Binder design against a DUF2294 domain-containing protein

The target is a DUF2294 domain-containing protein from the Terrabacteria group.

Target sequence: MSKISIATEQLEKILSPKIKSIYKKQLEHQLSNISYRLFERTLVVILEGTVTPPEQLLKQSNCQQLAEQVRRAIDRIIQPQIKTTIEEAMNVKVIDFLSDTTIDTNRTAAIAIFEFHPKTDSDEK

Starting minibinder: MSEKERSEEKLKKVREALSSPKTKGKDGEKNIVNSIKILEEALDTEQFLRVYNKLFRVPAGSDSYEEYVEKLMEIVKKVLFQ

Predicted starting complex, target first:
């Protein structure tokens, strides 16, 4: 737990401003929160508040299939930029990047698998 | 086909689709929903999302559907030719 909490604060400082900027630039949208969990070669990112107001309108209007189509379009543009941001900010190679969004709970989960163990302040030895 | 010709074709396609909608009137939410469907089908993903970002700024449910279409078409044109 202590390694995770130290890495988490560092990840928030490094990644959160950049990831928020992606959503602001691409969608003019503000996220509620971003949480990180790093273990071994795996980074889990939980993004809260990723569903946009027009998507919520589509759900309200019983246009669920269109809402899902819009979400796929959004994620196709946003998720590669998140992957690249992680690679550049952490100086790592991401060999797998998996993500999905639950519109009903307004949450996106992303998992990045690294080629090698990422370096952190706690790994300097 | 040139990028300008592609953009002109997309503009024409969007205007034609908006000109034959079944949900005309003062219901701004229905106009936005229909516009999302038309735009997602006609535009490339990045172009779609740039218009999408501005949809709530169009005065949906304004004085007339024709006014709504013209304002939306100005946004689409700016995205396609910028």
């Amino acid at each position: 737990m202590s390694k995770i909490s130290i890495a988490t604060e560092q990840l928030e400082k490094i990644l959160s401003p950049k990831i928020k900027s992606i959503y602001k630039k691409q969608l003019e949208h503000q996220l509620s929160n971003i949480s990180y969990r790093l273990f071994e070669r795996t980074l889990v990112v939980i993004l809260e508040g990723t569903v946009t107001p027009p998507e919520q309108l589509l759900k309200q209007s019983n246009c669920q299939q269109l809402a899902e189509q819009v979400r796929r379009a959004i994620d196709r543009i946003i998720q590669p930029q998140i992957k690249t941001t992680i690679e550049e900010a952490m100086n790592v190679k991401v060999i797998d990047f998996l993500s999905d969004t639950t519109i009903d709970t307004n949450r996106t989960a992303a998992i990045a698998i690294f080629e090698f163990h990422p370096k952190t302040d706690s790994d300097e030895k | 086909m040139s990028e300008k010709e592609r953009s002109e074709e997309k503009l024409k396609k969007v205007r034609e689709a908006l000109s034959s909608p079944k949900t005309k009137g003062k219901d701004g939410e229905k106009n936005i929903v229909n516009s999302i469907k038309i735009l997602e089908e006609a535009l490339d993903t990045e172009q779609f999302l740039r218009v999408y970002n501005k949809l709530f700024r169009v005065p949906a449910g304004s004085d007339s559907y024709e006014e709504y279409v013209e304002k939306l078409m100005e946004i689409v044109k700016k995205v396609l030719f910028q």

All structures and binding effects described here are computed estimates that have not been tested by experiment.

The first mutant, E29→D/Y52→F, ranks worse than the starting design. In binder helix 2, the shorter D29 still touches target L57. In helix 3, removing the hydroxyl of Y52 eliminates hydrogen bonds to target T52 and the E55 backbone, and the ring stays against P54 and V70 but leaves I74. Binder T45 also loses its hydrogen bond to target R76. These losses may contribute, though the two edits cannot be separated.

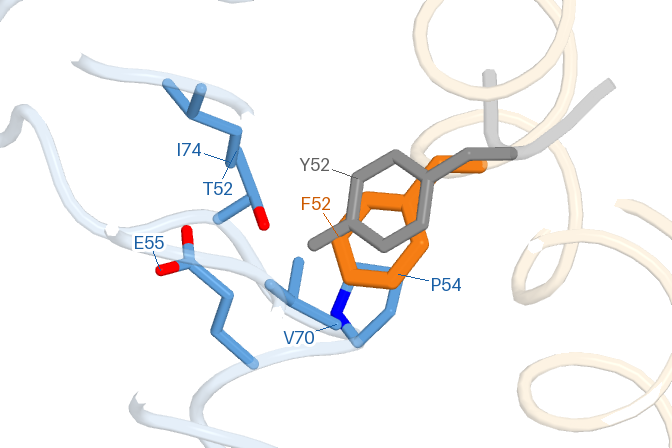
Y52→F beside target T52, P54, E55, V70 and I74, with the old side chain in gray, the new one in orange and target residues in blue. Here and below, any dashes link polar atoms that lie close in one sampled model; the description keeps to bonds found in a majority of the models.

With N53→V/F56→M, both in helix 3, computed binding goes up. N53 hydrogen-bonds to the backbone of target Q26 and touches L27, whereas V53 lies against L27 and E28. F56 covers target P53, P54 and L57, and the slimmer M56 keeps only P54. Valine may suit the nonpolar L27 better than an amide does, but neither edit is tested alone. Both carry forward in the running best.

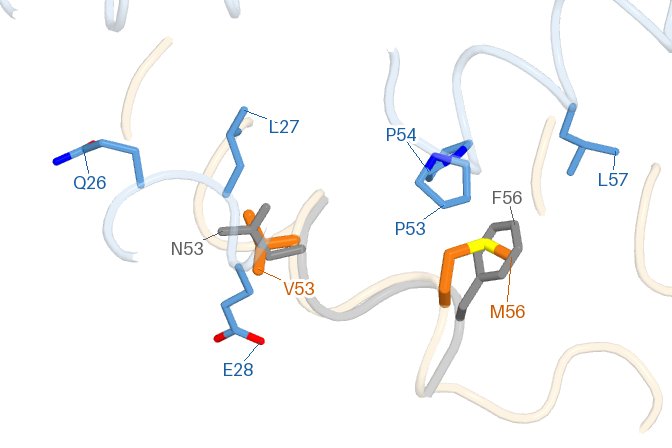
N53→V/F56→M with target Q26, L27, E28, P53, P54 and L57.

K37→E leaves predicted binding about the same. Either side chain reaches from helix 2 to target L66, probably through its carbon stem, so the charge at the tip seems to matter little. K37 stays.

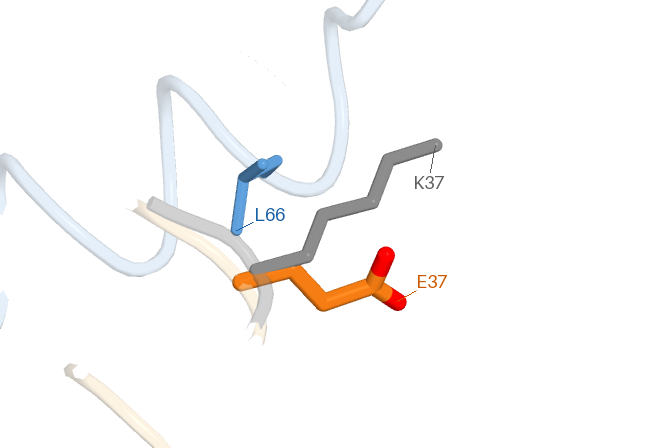
K37→E beside target L66.

The modelled interface deteriorates sharply with V33→F/Y52→H, and the binder can no longer be placed reliably. In the running best, V33 meets target L57 and L58, while Y52 combines hydrogen bonds with nonpolar contact at P54, V70 and I74. Phenylalanine could crowd the leucines, and histidine could be too polar for its surroundings, but without a dependable structure both are guesses.

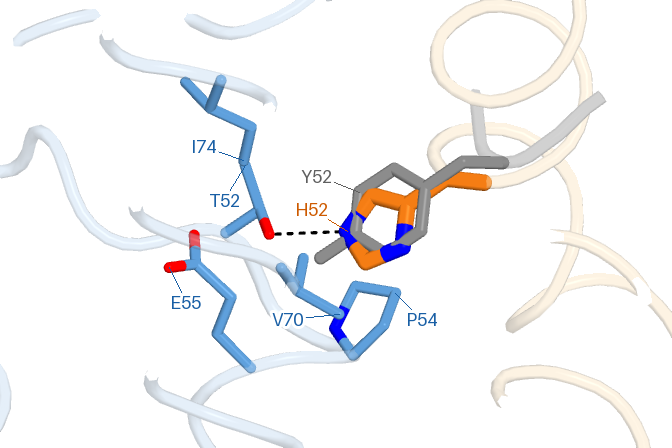
Y52→H with target T52, P54, E55, V70 and I74.

L49→A/M56→A is predicted to weaken binding. Binder position 49 moves from target I74 and I77 to A73 and I77, and position 56 gives up P54 for a glancing contact with L27. Binder T45 also comes away from target A73 and I77. Helix 2 picks up contacts with S61, L66 and Q69, but these apparently do not make up for the nonpolar surface removed from helix 3.

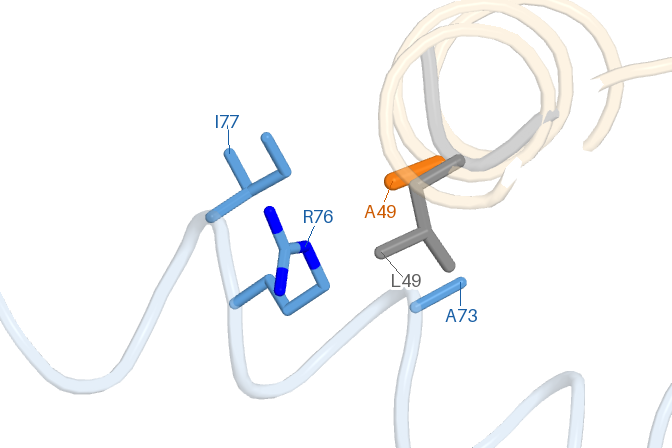
L49→A near target A73, R76 and I77, with the earlier binder superposed on the mutant's pose.

For I32→N/T45→D, computed binding falls steeply and no trustworthy pose emerges. I32 normally rests against target L57, and T45 against A73 and I77. The edits put an amide and a charge next to nonpolar side chains, where shedding water would be costly. Either could be responsible.

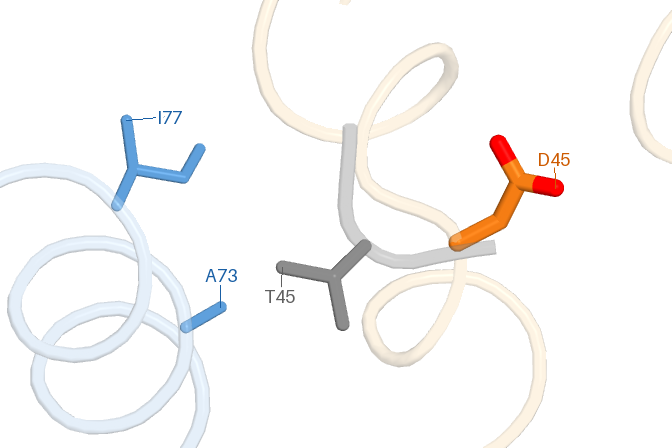
T45→D beside target A73 and I77.

E40→Q/F48→L also ranks far worse, with the binder's placement uncertain. E40 only grazes target Q69, while the F48 ring covers V70 and A73. Losing that ring is the more obvious suspect, since leucine may not span the same surface, but the pair does not prove it.

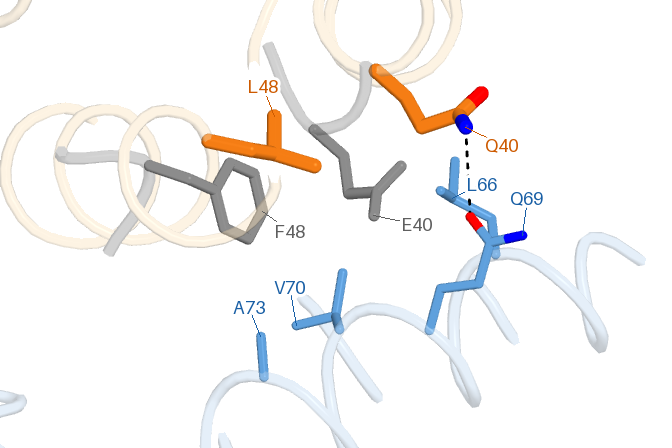
E40→Q/F48→L with target L66, Q69, V70 and A73.

Y52→F/R57→Y makes little difference to predicted binding. F52 again lacks the tyrosine hydrogen bonds, and here touches target P54, E55, L58 and V70. Binder R57 forms a salt bridge with target E28, whereas Y57 finds no consistent partner. That so much polar contact can go suggests it is not essential. Neither edit is kept.

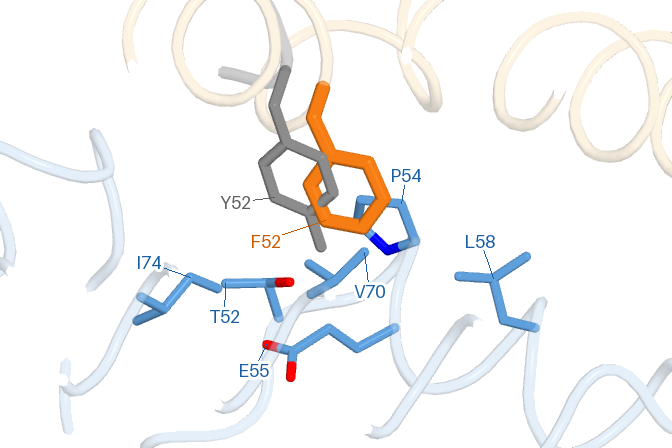
Y52→F among target T52, P54, E55, L58, V70 and I74.

F48→K/Y52→W is predicted to diminish binding greatly and yields no reliable complex. The original rings both lie against target V70, with F48 extending to A73 and Y52 to P54 and I74. Lysine would bring a charge into this nonpolar patch, and tryptophan may be too large for the space beside it.

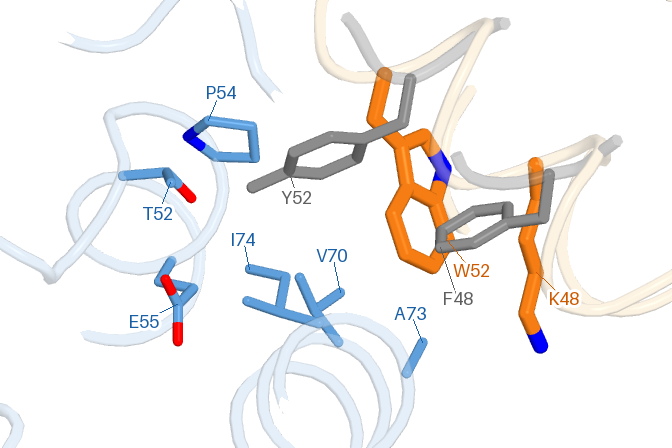
F48→K/Y52→W with target T52, P54, E55, V70, A73 and I74.

The single edit L49→V is predicted to strengthen binding. Like alanine earlier, valine contacts target A73 and I77 in place of leucine's I74 and I77, so the list of partners does not explain the gain. A compact, branched side chain may simply fit better against this target helix. The earlier alanine mutant could have suffered from too small a residue here or from its edit at 56. V49 joins the running best.

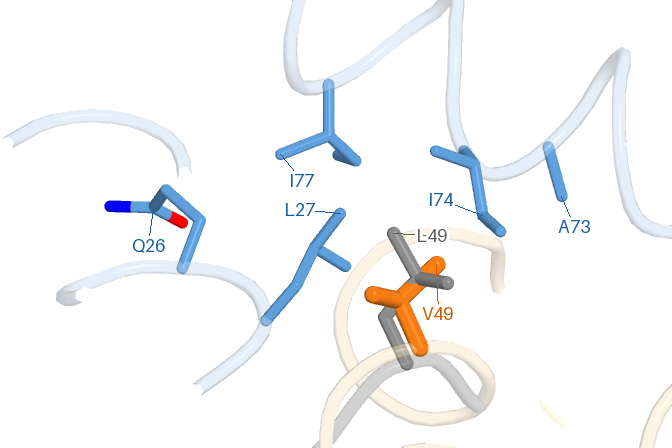
L49→V near target Q26, L27, A73, I74 and I77.

With E29→H/E46→M, computed binding drops a long way. H29 keeps the contact with target L57. In helix 3, E46 merely brushes target I77, but M46 reaches L27, I74, I77 and I78. The pose shifts, and binder F48 loses V70 and A73 while T45 loses I77. The methionine's new contacts seem to come at the expense of established ones.

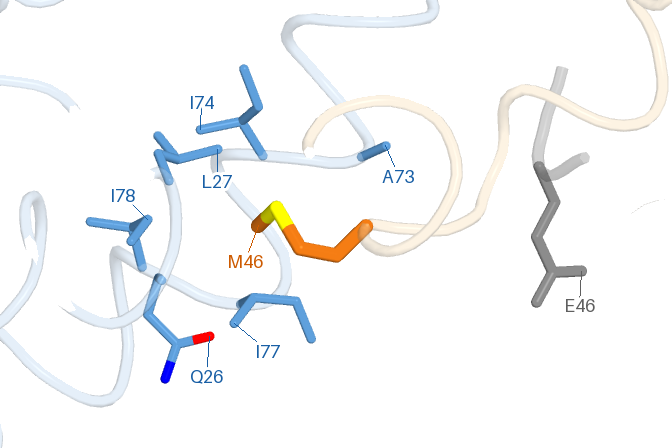
E46→M with target Q26, L27, A73, I74, I77 and I78, with the earlier binder superposed on the mutant's pose.

I36→F/Y52→F ranks much worse, and its binding mode is unresolved. Binder I36 normally sits against target L58 and L66, where a rigid ring may not fit. F52 would again forgo the bonds to target T52 and E55, but it is tolerated alongside R57→Y, so suspicion falls mainly on F36.

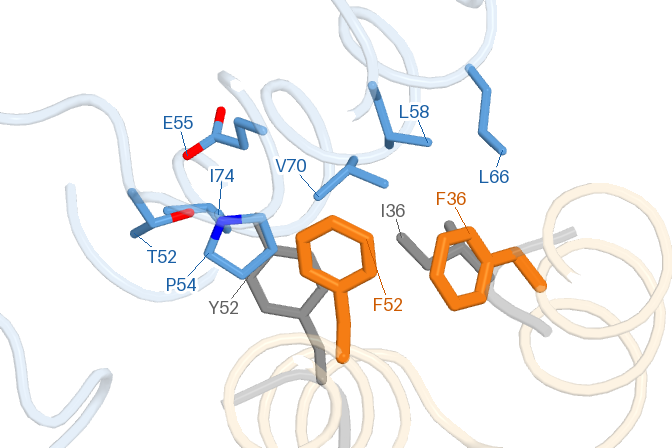
I36→F/Y52→F with target T52, P54, E55, L58, L66, V70 and I74.

The modelled interface improves with E40→V/Y52→L. V40 turns a marginal contact with target Q69 into a firm one. L52 gives up the hydrogen bonds but retains target P54, V70 and I74, including the I74 contact missing from the resolved phenylalanine models. Elsewhere, binder E29 and E41 gain hydrogen bonds to target S61 and Q69, V49 reaches I74, and V33 leaves L57. Nonpolar fit at 52 thus appears to count for more than the hydroxyl, although credit belongs to the pair. Both edits enter the running best.

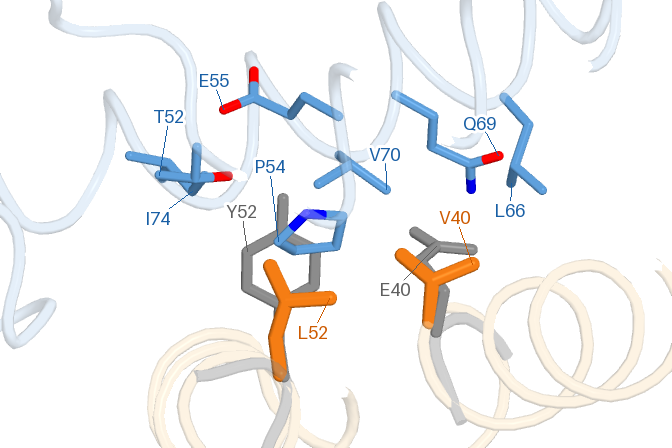
E40→V/Y52→L with target T52, P54, E55, L66, Q69, V70 and I74.

I32→V/E46→D ranks about level with the running best and is not adopted. V32 still meets target L57, and D46, like the glutamate, only skims I77. Each side chain loses a carbon but keeps its chemical character and its partner.

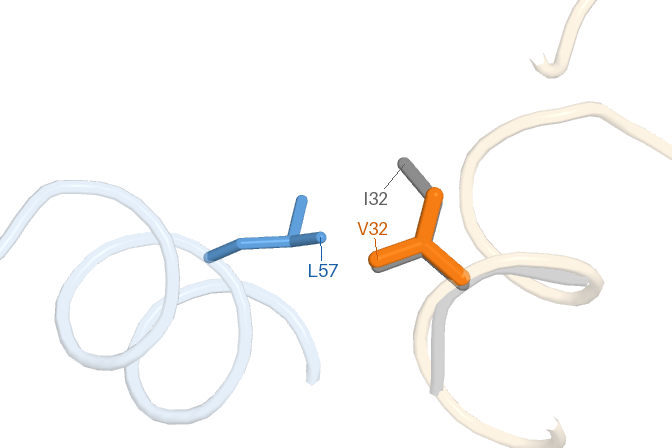
I32→V beside target L57.

On its own, E46→M is predicted to weaken binding severely. The light contact of E46 with target I77 gives way to a complex that cannot be modelled with confidence. This shows that the methionine alone is enough to do harm, perhaps by drawing helix 3 out of position, as the earlier shifted pose suggests.

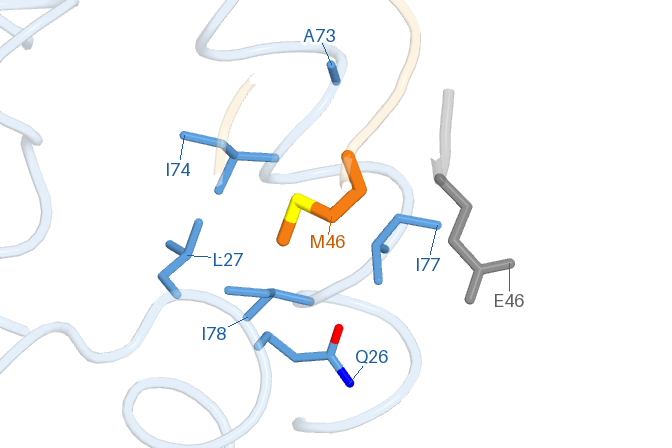
E46→M near target Q26, L27, A73, I74, I77 and I78.

Computed binding hardly moves with R57→H. The salt bridge to target E28 dwindles to a faint contact, which agrees with the earlier tyrosine mutant in suggesting that this pairing adds little. R57 is retained.

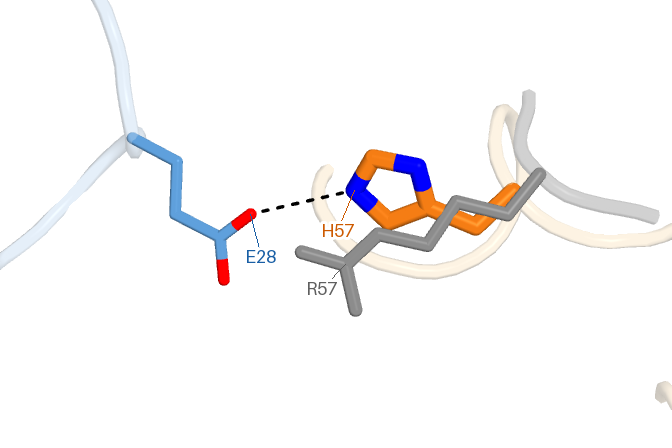
R57→H beside target E28.

I36→F/V53→I is predicted to diminish binding substantially. F36 keeps target L58 but trades L66 for P54, and I53 adds T52 and P54 to valine's L27 and E28. Meanwhile binder E41 loses its hydrogen bond to target Q69, T45 loses I77 and F48 loses A73. Added bulk seems to unsettle the other contacts. Both mutants containing F36 fare badly, though it is never isolated.

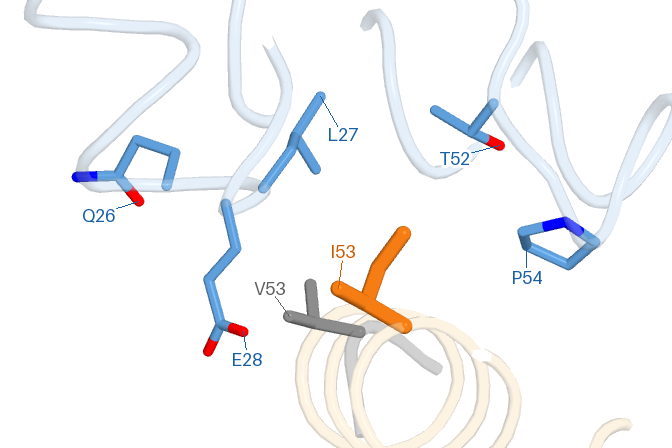
V53→I with target Q26, L27, E28, T52 and P54.

With K37→N/F48→P, the modelled interface deteriorates markedly. N37 scarcely reaches target L66, and P48 makes no lasting contact where the ring covered V70 and A73. The hydrogen bonds to target S61 and Q69 disappear too. Proline both removes the large nonpolar side chain and is likely to distort helix 3, making it the more probable cause.

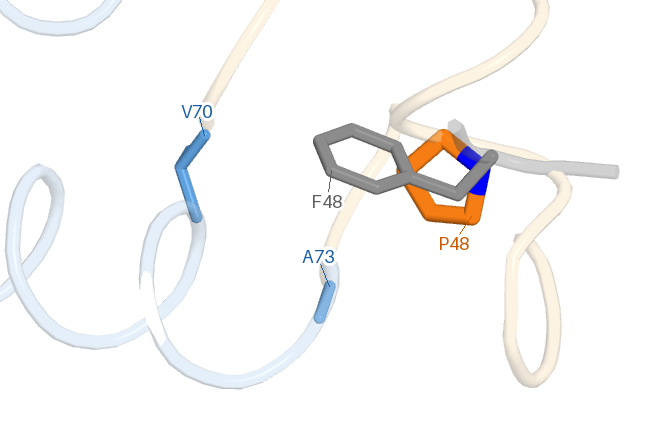
F48→P beside target V70 and A73.

The best design overall carries E40→V/L49→V/Y52→L/N53→V/F56→M. It ranks far better than the start, and its interface is predicted with confidence.

Final sequence: MSEKERSEEKLKKVREALSSPKTKGKDGEKNIVNSIKILVEALDTEQFVRVLVKLMRVPAGSDSYEEYVEKLMEIVKKVLFQ

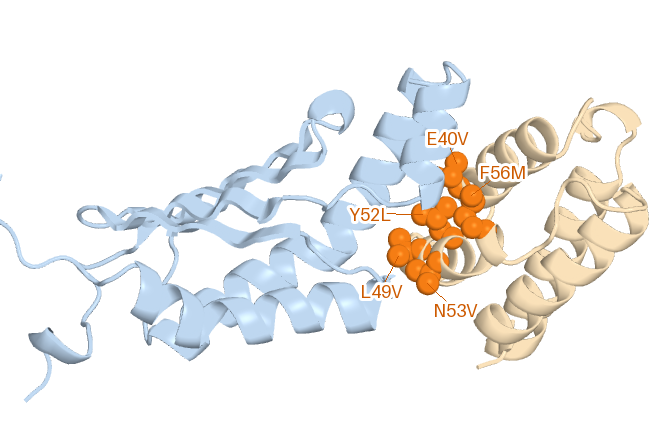
The final complex, with the target in pale blue, the binder in pale orange and side chains that differ from the start as orange spheres.

The predictions favor a binder that covers this target's nonpolar surface with two helices bearing mostly modest-sized hydrophobic side chains. On helix 3, they favor F48 over target V70 and A73, V49 against A73, I74 and I77, and L52 against P54, V70 and I74. T45 adjoins these at target A73, R76 and I77, while V53 covers L27 and M56 meets P54. Every mutant that replaces F48 ranks far worse, though each carries a second edit. On helix 2, branched aliphatic residues suit the target's leucines: isoleucine or valine at 32 for L57, V33 for L58, and I36 for L58 and L66. V40 sits against target Q69.

Polar contacts line the edges, with binder E29, E41 and T45 hydrogen-bonding to target S61, Q69 and R76, and binder K54 and R57 pairing with target E28. The R57 salt bridge and the sign of the charge at 37 appear dispensable. The clearest edit to avoid is methionine at 46, where an acidic residue is preferred. On the weaker evidence of paired edits, the predictions also disfavor aromatic rings at 33 and 36, histidine or tryptophan at 52, asparagine at 32, aspartate at 45, and alanine at both 49 and 56.